# Side-chain swaps in a nanobody against a cupin protein

The target is a cupin type-2 domain-containing protein from Micromonosporaceae.

Target sequence: MDRGGFRRYDEPGFRTHNEPGPHTHTVPEVFCIFQGSGTIEINGARADRFTAGDVLLIEPGEDHHLISEGDEPLVFSWMHLLP

Starting nanobody, numbered sequentially along the chain: EVQLVESGGGLVQPGGSLRLSCAASGFTFSSYSMSWVRQAPGKGLEWIGRIGSGGSTDYNPSLKSLVTISRDNSKNTLYLQMNSLRAEDTATYYCARPGIVKIHRGRIYYYSFYWGQGTTVTVSS

Computed backbone of the complex, before any changes:
């Protein structure tokens, strides 16, 4: 079953999936960024930045987190892709 | 562990052709997109192109007429065919497995976290 949704985070410095352990999926995941900016963290390290208008595809198995670093709330949609 | 090993480099005359290979292990090769990247002596990295798990390709527009990327999933091998080689194609050529694709303002960016050691191609008369 496909999973997707919308998220809004108001807090500066918010890190998605901030529970202990890595955050990975067995399928690709897409993020569509509607508002905000920040850092894409992959496997514990800064890999790139994002801003409003970006589309991000994270390949299976990559430990990934989005960190909100701008003055605006972070707003995005996300979806897991079927095999 | 993920391993990528390039081979097939060497000395070639201008106008010549060369096929590079990349042997992949430690992951399900058929499930991942793969890229070729090169670095000329004293220069930065230059993206050559990518091939998806289903065989779709995307190339650096400045190199598109000179290169062809292919894969053989039964052999866990990625290929780069280069034709009409010039002195400026002298470089170390790397295969890589992208981990992130970003679309920013209509452009597609590929970021790779696993790289091979490279194979050196020298084009000289």
């Amino acid at each position: 079953m496909d999973r997707g949704g919308f998220r809004r985070y108001d807090e500066p410095g918010f890190r998605t999936h901030n529970e202990p352990g890595p955050h990975t999926h067995t399928v690709p995941e897409v993020f569509c960024i509607f508002q905000g900016s920040g850092t894409i963290e992959i496997n514990g390290a800064r890999a790139d930045r994002f801003t409003a208008g970006d589309v991000l595809l994270i390949e299976p198995g990559e430990d990934h987190h989005l960190i909100s670093e701008g003055d605006e709330p972070l707003v995005f949609s996300w979806m897991h892709l079927l095999p | 562990e993920v391993q990528l090993v390039e081979s097939g480099g060497g000395l070639v005359q201008p106008g010549g052709s060369l096929r590079l290979s990349c042997a992949a292990s430690g992951f399900t090769f058929s499930s991942y997109s793969m890229s070729w990247v090169r670095q000329a002596p004293g220069k930065g990295l230059e993206w050559i192109g990518r091939i998806g798990s289903g065989g779709s390709t995307d190339y650096n527009p400045s190199l598109k007429s000179l290169v062809t990327i292919s894969r053989d999933n039964s052999k866990n091998t990625l290929y780069l065919q280069m034709n009409s080689l010039r002195a400026e194609d002298t470089a170390t050529y790397y295969c890589a497995r992208p981990g992130i694709v970003k679309i920013h303002r209509g452009r597609i960016y590929y970021y790779s976290f696993y790289w091979g050691q490279g194979t050196t191609v020298t084009v000289s008369s």

All structures and binding outcomes described here are computed predictions, not measurements.

## CDR3 and the acidic residues it faces

Step 1 makes two swaps in the nanobody, Tyr32→Asp in CDR1 and Tyr111→Arg in CDR3. Tyr32 only grazes target Pro60, while Tyr111 lies against target Asp48 and hydrogen-bonds to it. Where these swaps are made, predicted affinity slips, so the starting design remains the parent, the best design so far and the basis of the next step. The variant has no reliable pose. Asp32 may be repelled by the acidic residues around target Pro60, but either swap could be responsible.

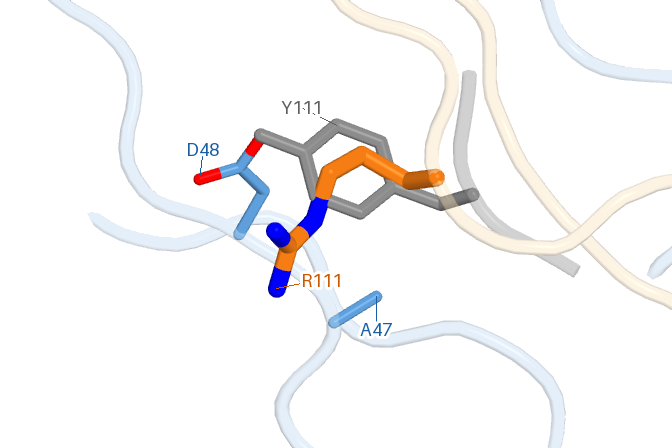
Tyr111→Arg beside target Ala47 and Asp48, with the old side chain in gray, the new one in orange and target residues in blue. The close-ups each come from a single predicted structure, whose polar contacts are dashed; the text counts only contacts that most of the models share.

Step 2 pairs Lys102→Tyr with Phe113→Glu, both in CDR3. Lys102 forms a salt bridge with target Asp48, hydrogen-bonds to the backbone of target Arg49 and rests on target Asp54 and Leu56. Phe113 covers target Ile42, Ala47 and Glu62. Owing to these swaps, the modelled complex weakens, and the parent stays. The new contacts are uncertain, but removing a positive charge and adding a negative one plausibly suits this acidic surface poorly.

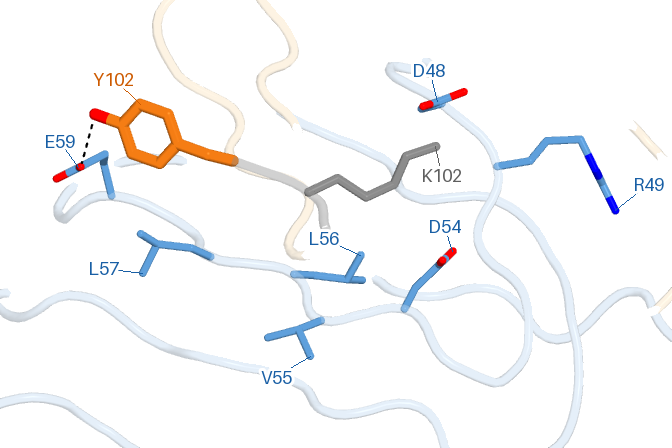
Lys102→Tyr with target Asp48, Arg49, Asp54 and Leu56.

Step 3 is Ile103→Met in CDR3. Ile103 meets target Val55 through both its side chain and a backbone hydrogen bond. Taken on its own, the swap appears to disfavor binding in the prediction and is dropped. No dependable pose emerges. Beta-branched residues such as isoleucine favor an extended backbone, so flexible methionine may support pairing with the target strand less well.

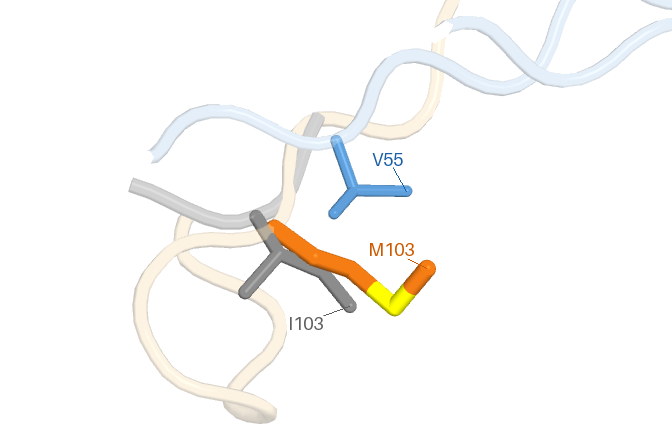
Ile103→Met beside target Val55.

Step 4 makes Tyr114→His at the end of CDR3, where the tyrosine just brushes target Glu62. What this swap does to predicted binding is weaken it, and the parent is kept. The variant cannot be placed with confidence, and so faint an original contact does not explain the loss.

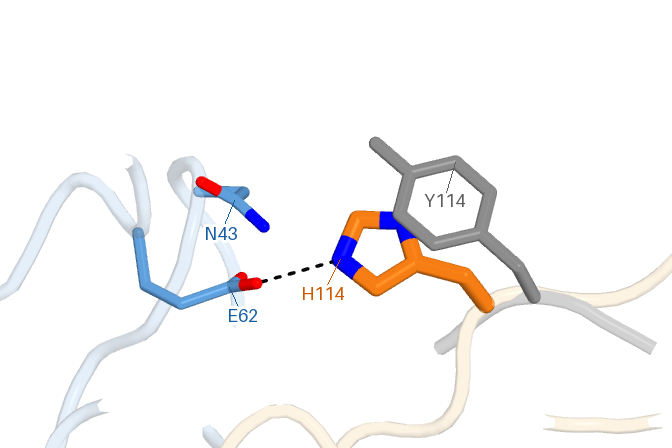
Tyr114→His with target Asn43 and Glu62.

Step 5 combines Tyr111→Thr and Phe113→Ser, replacing the ring on target Asp48 and the ring over target Ile42, Ala47 and Glu62. Where both swaps are made, predicted affinity climbs, and this variant becomes the parent. Thr111 keeps a hydrogen bond to target Asp48 and touches target Ala47, while Ser113 hydrogen-bonds to target Glu62. The binder's Ile100 also gains contact with target Ile40. A hydroxyl may suit the nearby carboxylate better than a phenyl ring does, and smaller residues may let the loop settle closer, though the credit belongs to the pair.

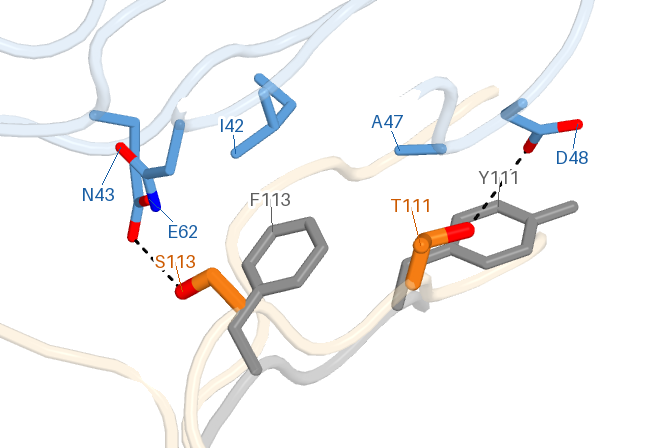
Tyr111→Thr and Phe113→Ser with target Ile42, Asn43, Ala47, Asp48 and Glu62.

## The paired strand and its neighbors

Step 6 introduces Ile100→Tyr and Ile103→Trp in CDR3. Ile100 sits on a hydrophobic patch formed by target Ile40, Ile42 and Ile58, and Ile103 lies against target Val55. Owing to these swaps, the complex is predicted to weaken, and neither is kept. Tyr100 retains the patch and reaches target Asp48 and Leu56. Trp103 keeps the backbone bond but loses the side-chain packing. Elsewhere in the binder, Lys102 now leans on target Asp48, and Thr111 lets go of target Ala47 and Asp48. The larger rings seem to gain some contacts by disturbing others.

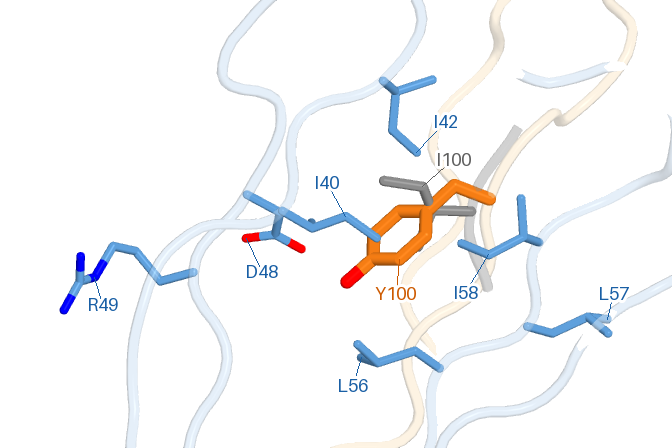
Ile100→Tyr with target Ile40, Ile42, Asp48, Leu56 and Ile58.

Step 7 makes Arg97→Val and Lys102→Asp. Both CDR3 residues form salt bridges, Arg97 with target Glu62 and Lys102 with target Asp48. Taken together, the swaps appear to disfavor predicted binding strongly, so the parent stands. No trustworthy pose results. Neither replacement can form the original salt bridge, and Asp102 would probably repel the target's aspartates.

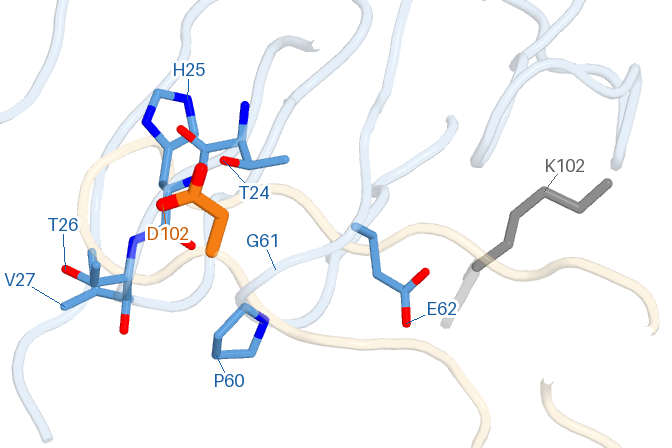
Lys102→Asp in the variant laid onto the parent's pose, with target Thr24 to Val27 and Pro60 to Glu62.

Step 8 joins Tyr32→Val to Ile100→Tyr. In this parent, Tyr32 rests on target Pro60 and hydrogen-bonds to its backbone, while Ile100 occupies the hydrophobic patch. What the pair does to modelled binding is weaken it sharply, and it is discarded. The pose is unresolved. Valine cannot supply the tyrosine's hydrogen bond, and a ring at position 100 may crowd the loop, but their shares of the loss are unknown.

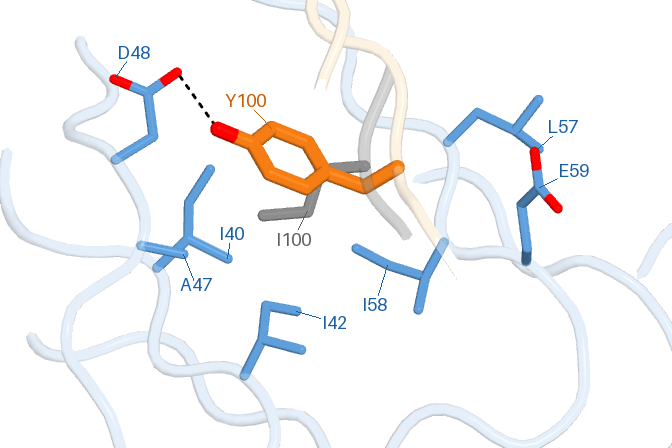
Ile100→Tyr with target Ile40, Ile42, Ala47, Asp48 and Ile58.

Step 9 is Lys102→Asn, replacing the side chain that reaches across target Asp48, Arg49, Asp54 and Leu56. Where this swap is made, expected affinity falls steeply, and the parent is retained. Although there is no reliable pose to inspect, this step isolates the lysine's importance. Asparagine is neutral and probably too short to span the same partners.

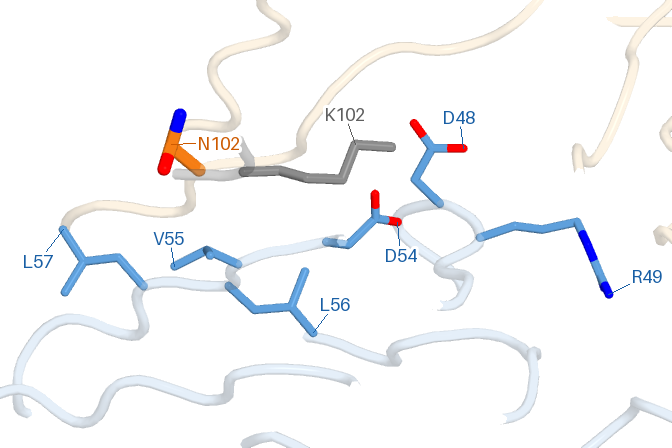
Lys102→Asn with target Asp48, Arg49 and Asp54 to Leu57.

Step 10 combines Tyr32→Phe with Gly99→His. Tyr32 bonds to the backbone of target Pro60, and Gly99 in CDR3 pairs backbone to backbone with target Glu59. Owing to these swaps, the computed complex weakens, and both are set aside. The variant's placement is uncertain. Losing the tyrosine hydroxyl, losing glycine's compactness and flexibility, or both could account for the result.

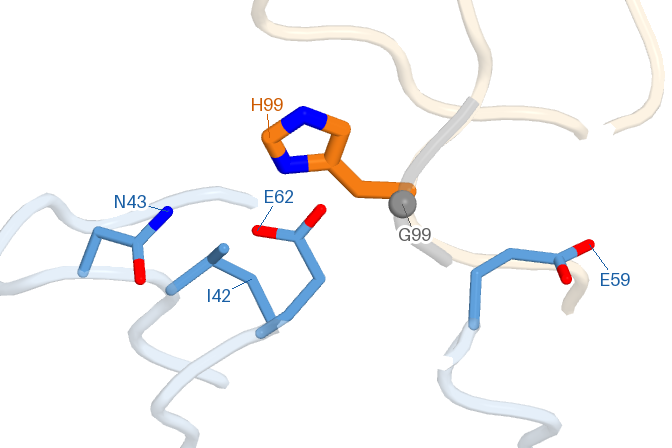
Gly99→His with target Ile42, Asn43, Glu59 and Glu62.

## CDR3 beside the target's acidic loop

Step 11 is Pro98→Val, at a CDR3 position that only skims target Glu59 and Glu62. Taken on its own, the swap appears to favor predicted binding greatly, and it joins Thr111 and Ser113 in the new parent. Val98 touches those glutamates just as lightly, so contacts do not explain the gain. One possibility is that releasing proline's backbone constraint helps the following residues lie along the target strand.

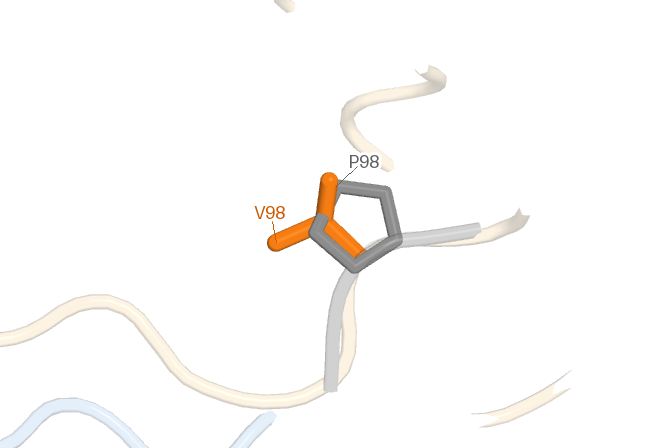
Pro98→Val, with no target residue close enough to be drawn.

Step 12 makes Gly99→His alone, at the residue whose backbone bonds to target Glu59. What this does to predicted binding is weaken it severely, so glycine stays. His99 keeps the backbone bond and presses on target Ile42 and Glu62. The binder's Ser33 gains a hydrogen bond to target Glu59, while Ser113 loses its bond to target Glu62. Despite the added contacts, a bulky side chain here probably disturbs how the loop sits.

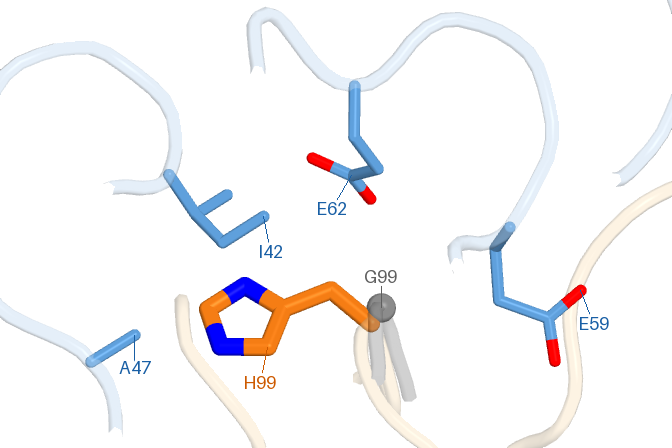
Gly99→His with target Ile42, Ala47, Glu59 and Glu62.

## The hydrophobic patch and the nearby aspartates

Step 13 is His104→Leu in CDR3. His104 lies against target Asp54 and hydrogen-bonds to it. Where this swap is made, modelled affinity drops sharply, and the parent is unchanged. No firm pose is found. Leucine's side chain cannot donate a hydrogen bond, which likely leaves the carboxylate facing an unsuitable nonpolar partner.

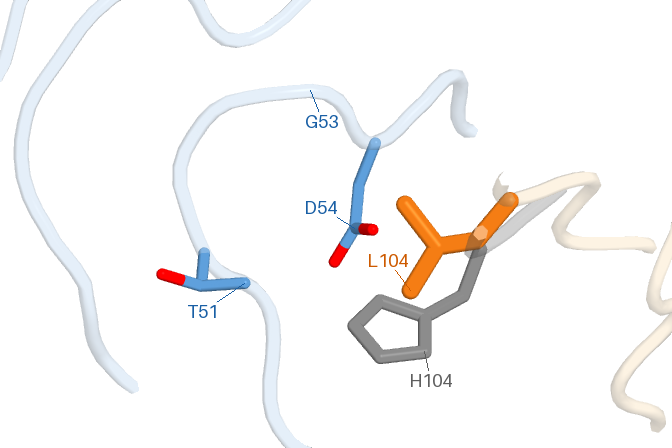
His104→Leu with target Thr51, Gly53 and Asp54.

Step 14 pairs Ile100→Trp with Thr111→Pro. Ile100 contacts target Ile40, Ile42 and Ile58, and in this parent Thr111 rests on target Ala47. Owing to the pair, the predicted complex weakens greatly, and neither swap is carried forward. Trp100 spreads from the patch onto target Ala47 and Asp48, Pro111 makes no lasting contact, and the binder's Lys102 leaves target Asp54. Tryptophan may intrude on the space used by residue 111, while proline may distort the loop.

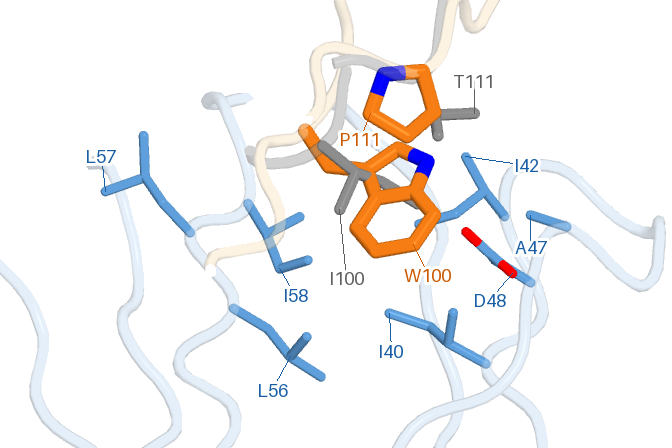
Ile100→Trp and Thr111→Pro with target Ile40, Ile42, Ala47, Asp48 and Ile58.

Step 15 makes Ile100→Leu and Thr111→Tyr, again replacing the residues on the hydrophobic patch and on target Ala47. Taken together, these swaps appear to favor binding in the prediction, and the variant becomes the parent. Leu100 touches target Ile40 and Ile42 but not Ile58, and Tyr111 covers target Ile42 and Ala47. The binder's Ser113 gives up target Glu62 to touch and hydrogen-bond with target Asn43, and Lys102 loses contact with target Asp54. Leucine and tyrosine may cover the nonpolar surface better as a pair. The return of Tyr111 also cautions against crediting step 5 to its removal.

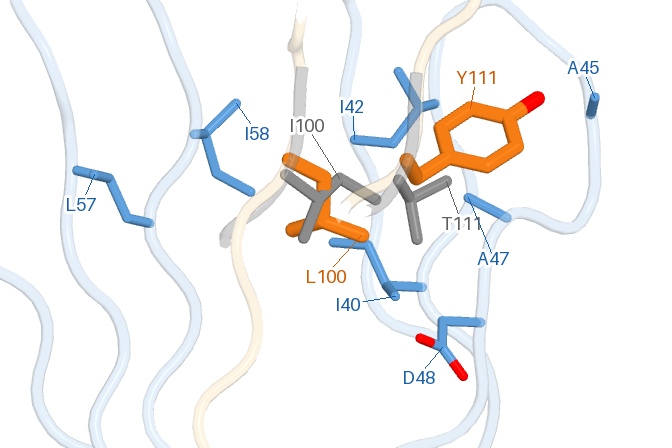
Ile100→Leu and Thr111→Tyr with target Ile40, Ile42, Ala47, Asp48 and Ile58.

Step 16 combines Lys102→Tyr and His104→Lys. Lys102 engages target Asp48, Arg49 and Leu56, and His104 bonds to target Asp54. What these swaps do to computed binding is weaken it, so the parent stays. Tyr102 touches target Asp48 and Leu56, with a hydrogen bond in place of the salt bridge. Lys104 forms a salt bridge with target Asp54 and takes over the bond to the backbone of target Arg49. The relocated charge finds partners, but apparently serves less well than the original arrangement.

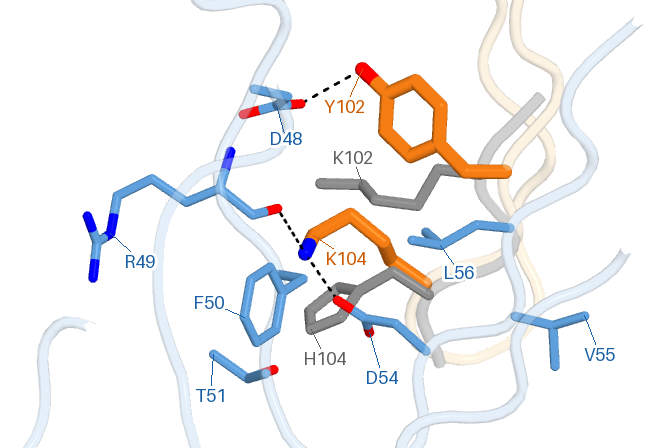
Lys102→Tyr and His104→Lys with target Asp48, Arg49, Asp54 and Leu56.

Step 17 makes Leu100→Pro and Ile103→Val. Leu100 rests on target Ile40 and Ile42, and Ile103 pairs with the backbone of target Val55. Where both swaps are made, predicted affinity falls steeply, and the parent is kept. The variant lacks a dependable pose. Proline probably disrupts the extended strand, although the shorter valine may also contribute.

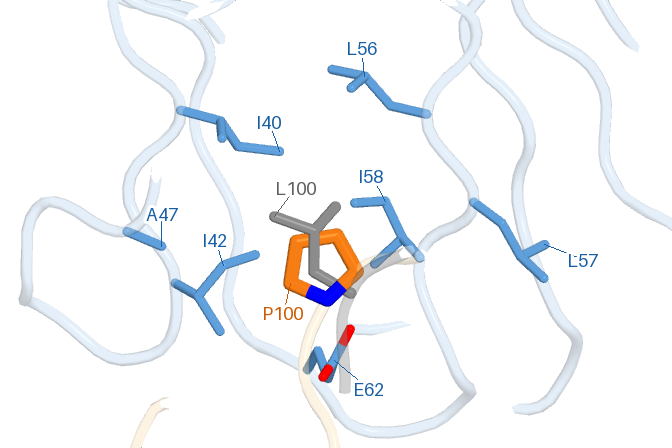
Leu100→Pro with target Ile40, Ile42, Leu57 and Ile58.

## The interface as a whole

The best design overall comes from step 15: EVQLVESGGGLVQPGGSLRLSCAASGFTFSSYSMSWVRQAPGKGLEWIGRIGSGGSTDYNPSLKSLVTISRDNSKNTLYLQMNSLRAEDTATYYCARVGLVKIHRGRIYYYSSYWGQGTTVTVSS

It differs from the start by Pro98→Val, Ile100→Leu and Phe113→Ser. It is predicted to bind far better than the start, and its interface is modelled with confidence.

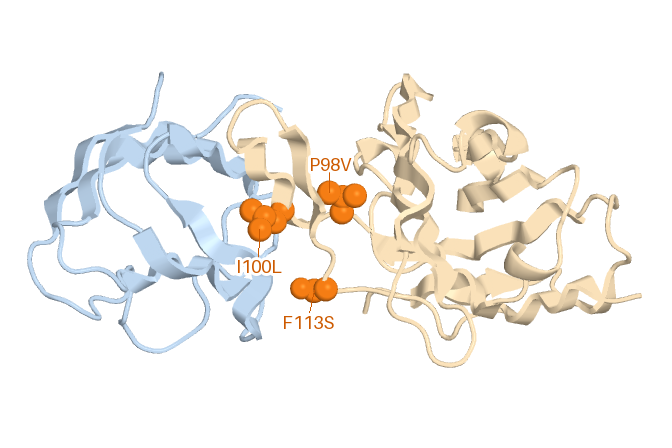
The whole final complex, with the target in pale blue, the binder in pale orange and the side chains that differ from the start as orange spheres.

The predictions favor a CDR3 that runs alongside a target strand, with the backbones of binder Gly99, Val101 and Ile103 bonded to target Glu59, Leu57 and Val55, respectively. Single swaps support valine over proline at 98, glycine over histidine at 99 and isoleucine over methionine at 103.

They also favor positive or hydrogen-bonding partners for the target's acidic residues: binder Lys102 for Asp48, His104 for Asp54 and Arg97 for Glu62. The first two are supported by single swaps. Evidence from paired swaps favors a medium aliphatic residue at 100 against target Ile40 and Ile42, tyrosine at 111 over target Ile42 and Ala47, a small polar residue at 113 beside target Asn43, and tyrosine at 32 to reach the backbone of target Pro60.

The predictions argue against adding negative charge, replacing Lys102, making position 104 nonpolar, or placing a large ring or proline at 100. Extra contacts offer no assurance of better predicted binding when they come at the expense of neighboring interactions.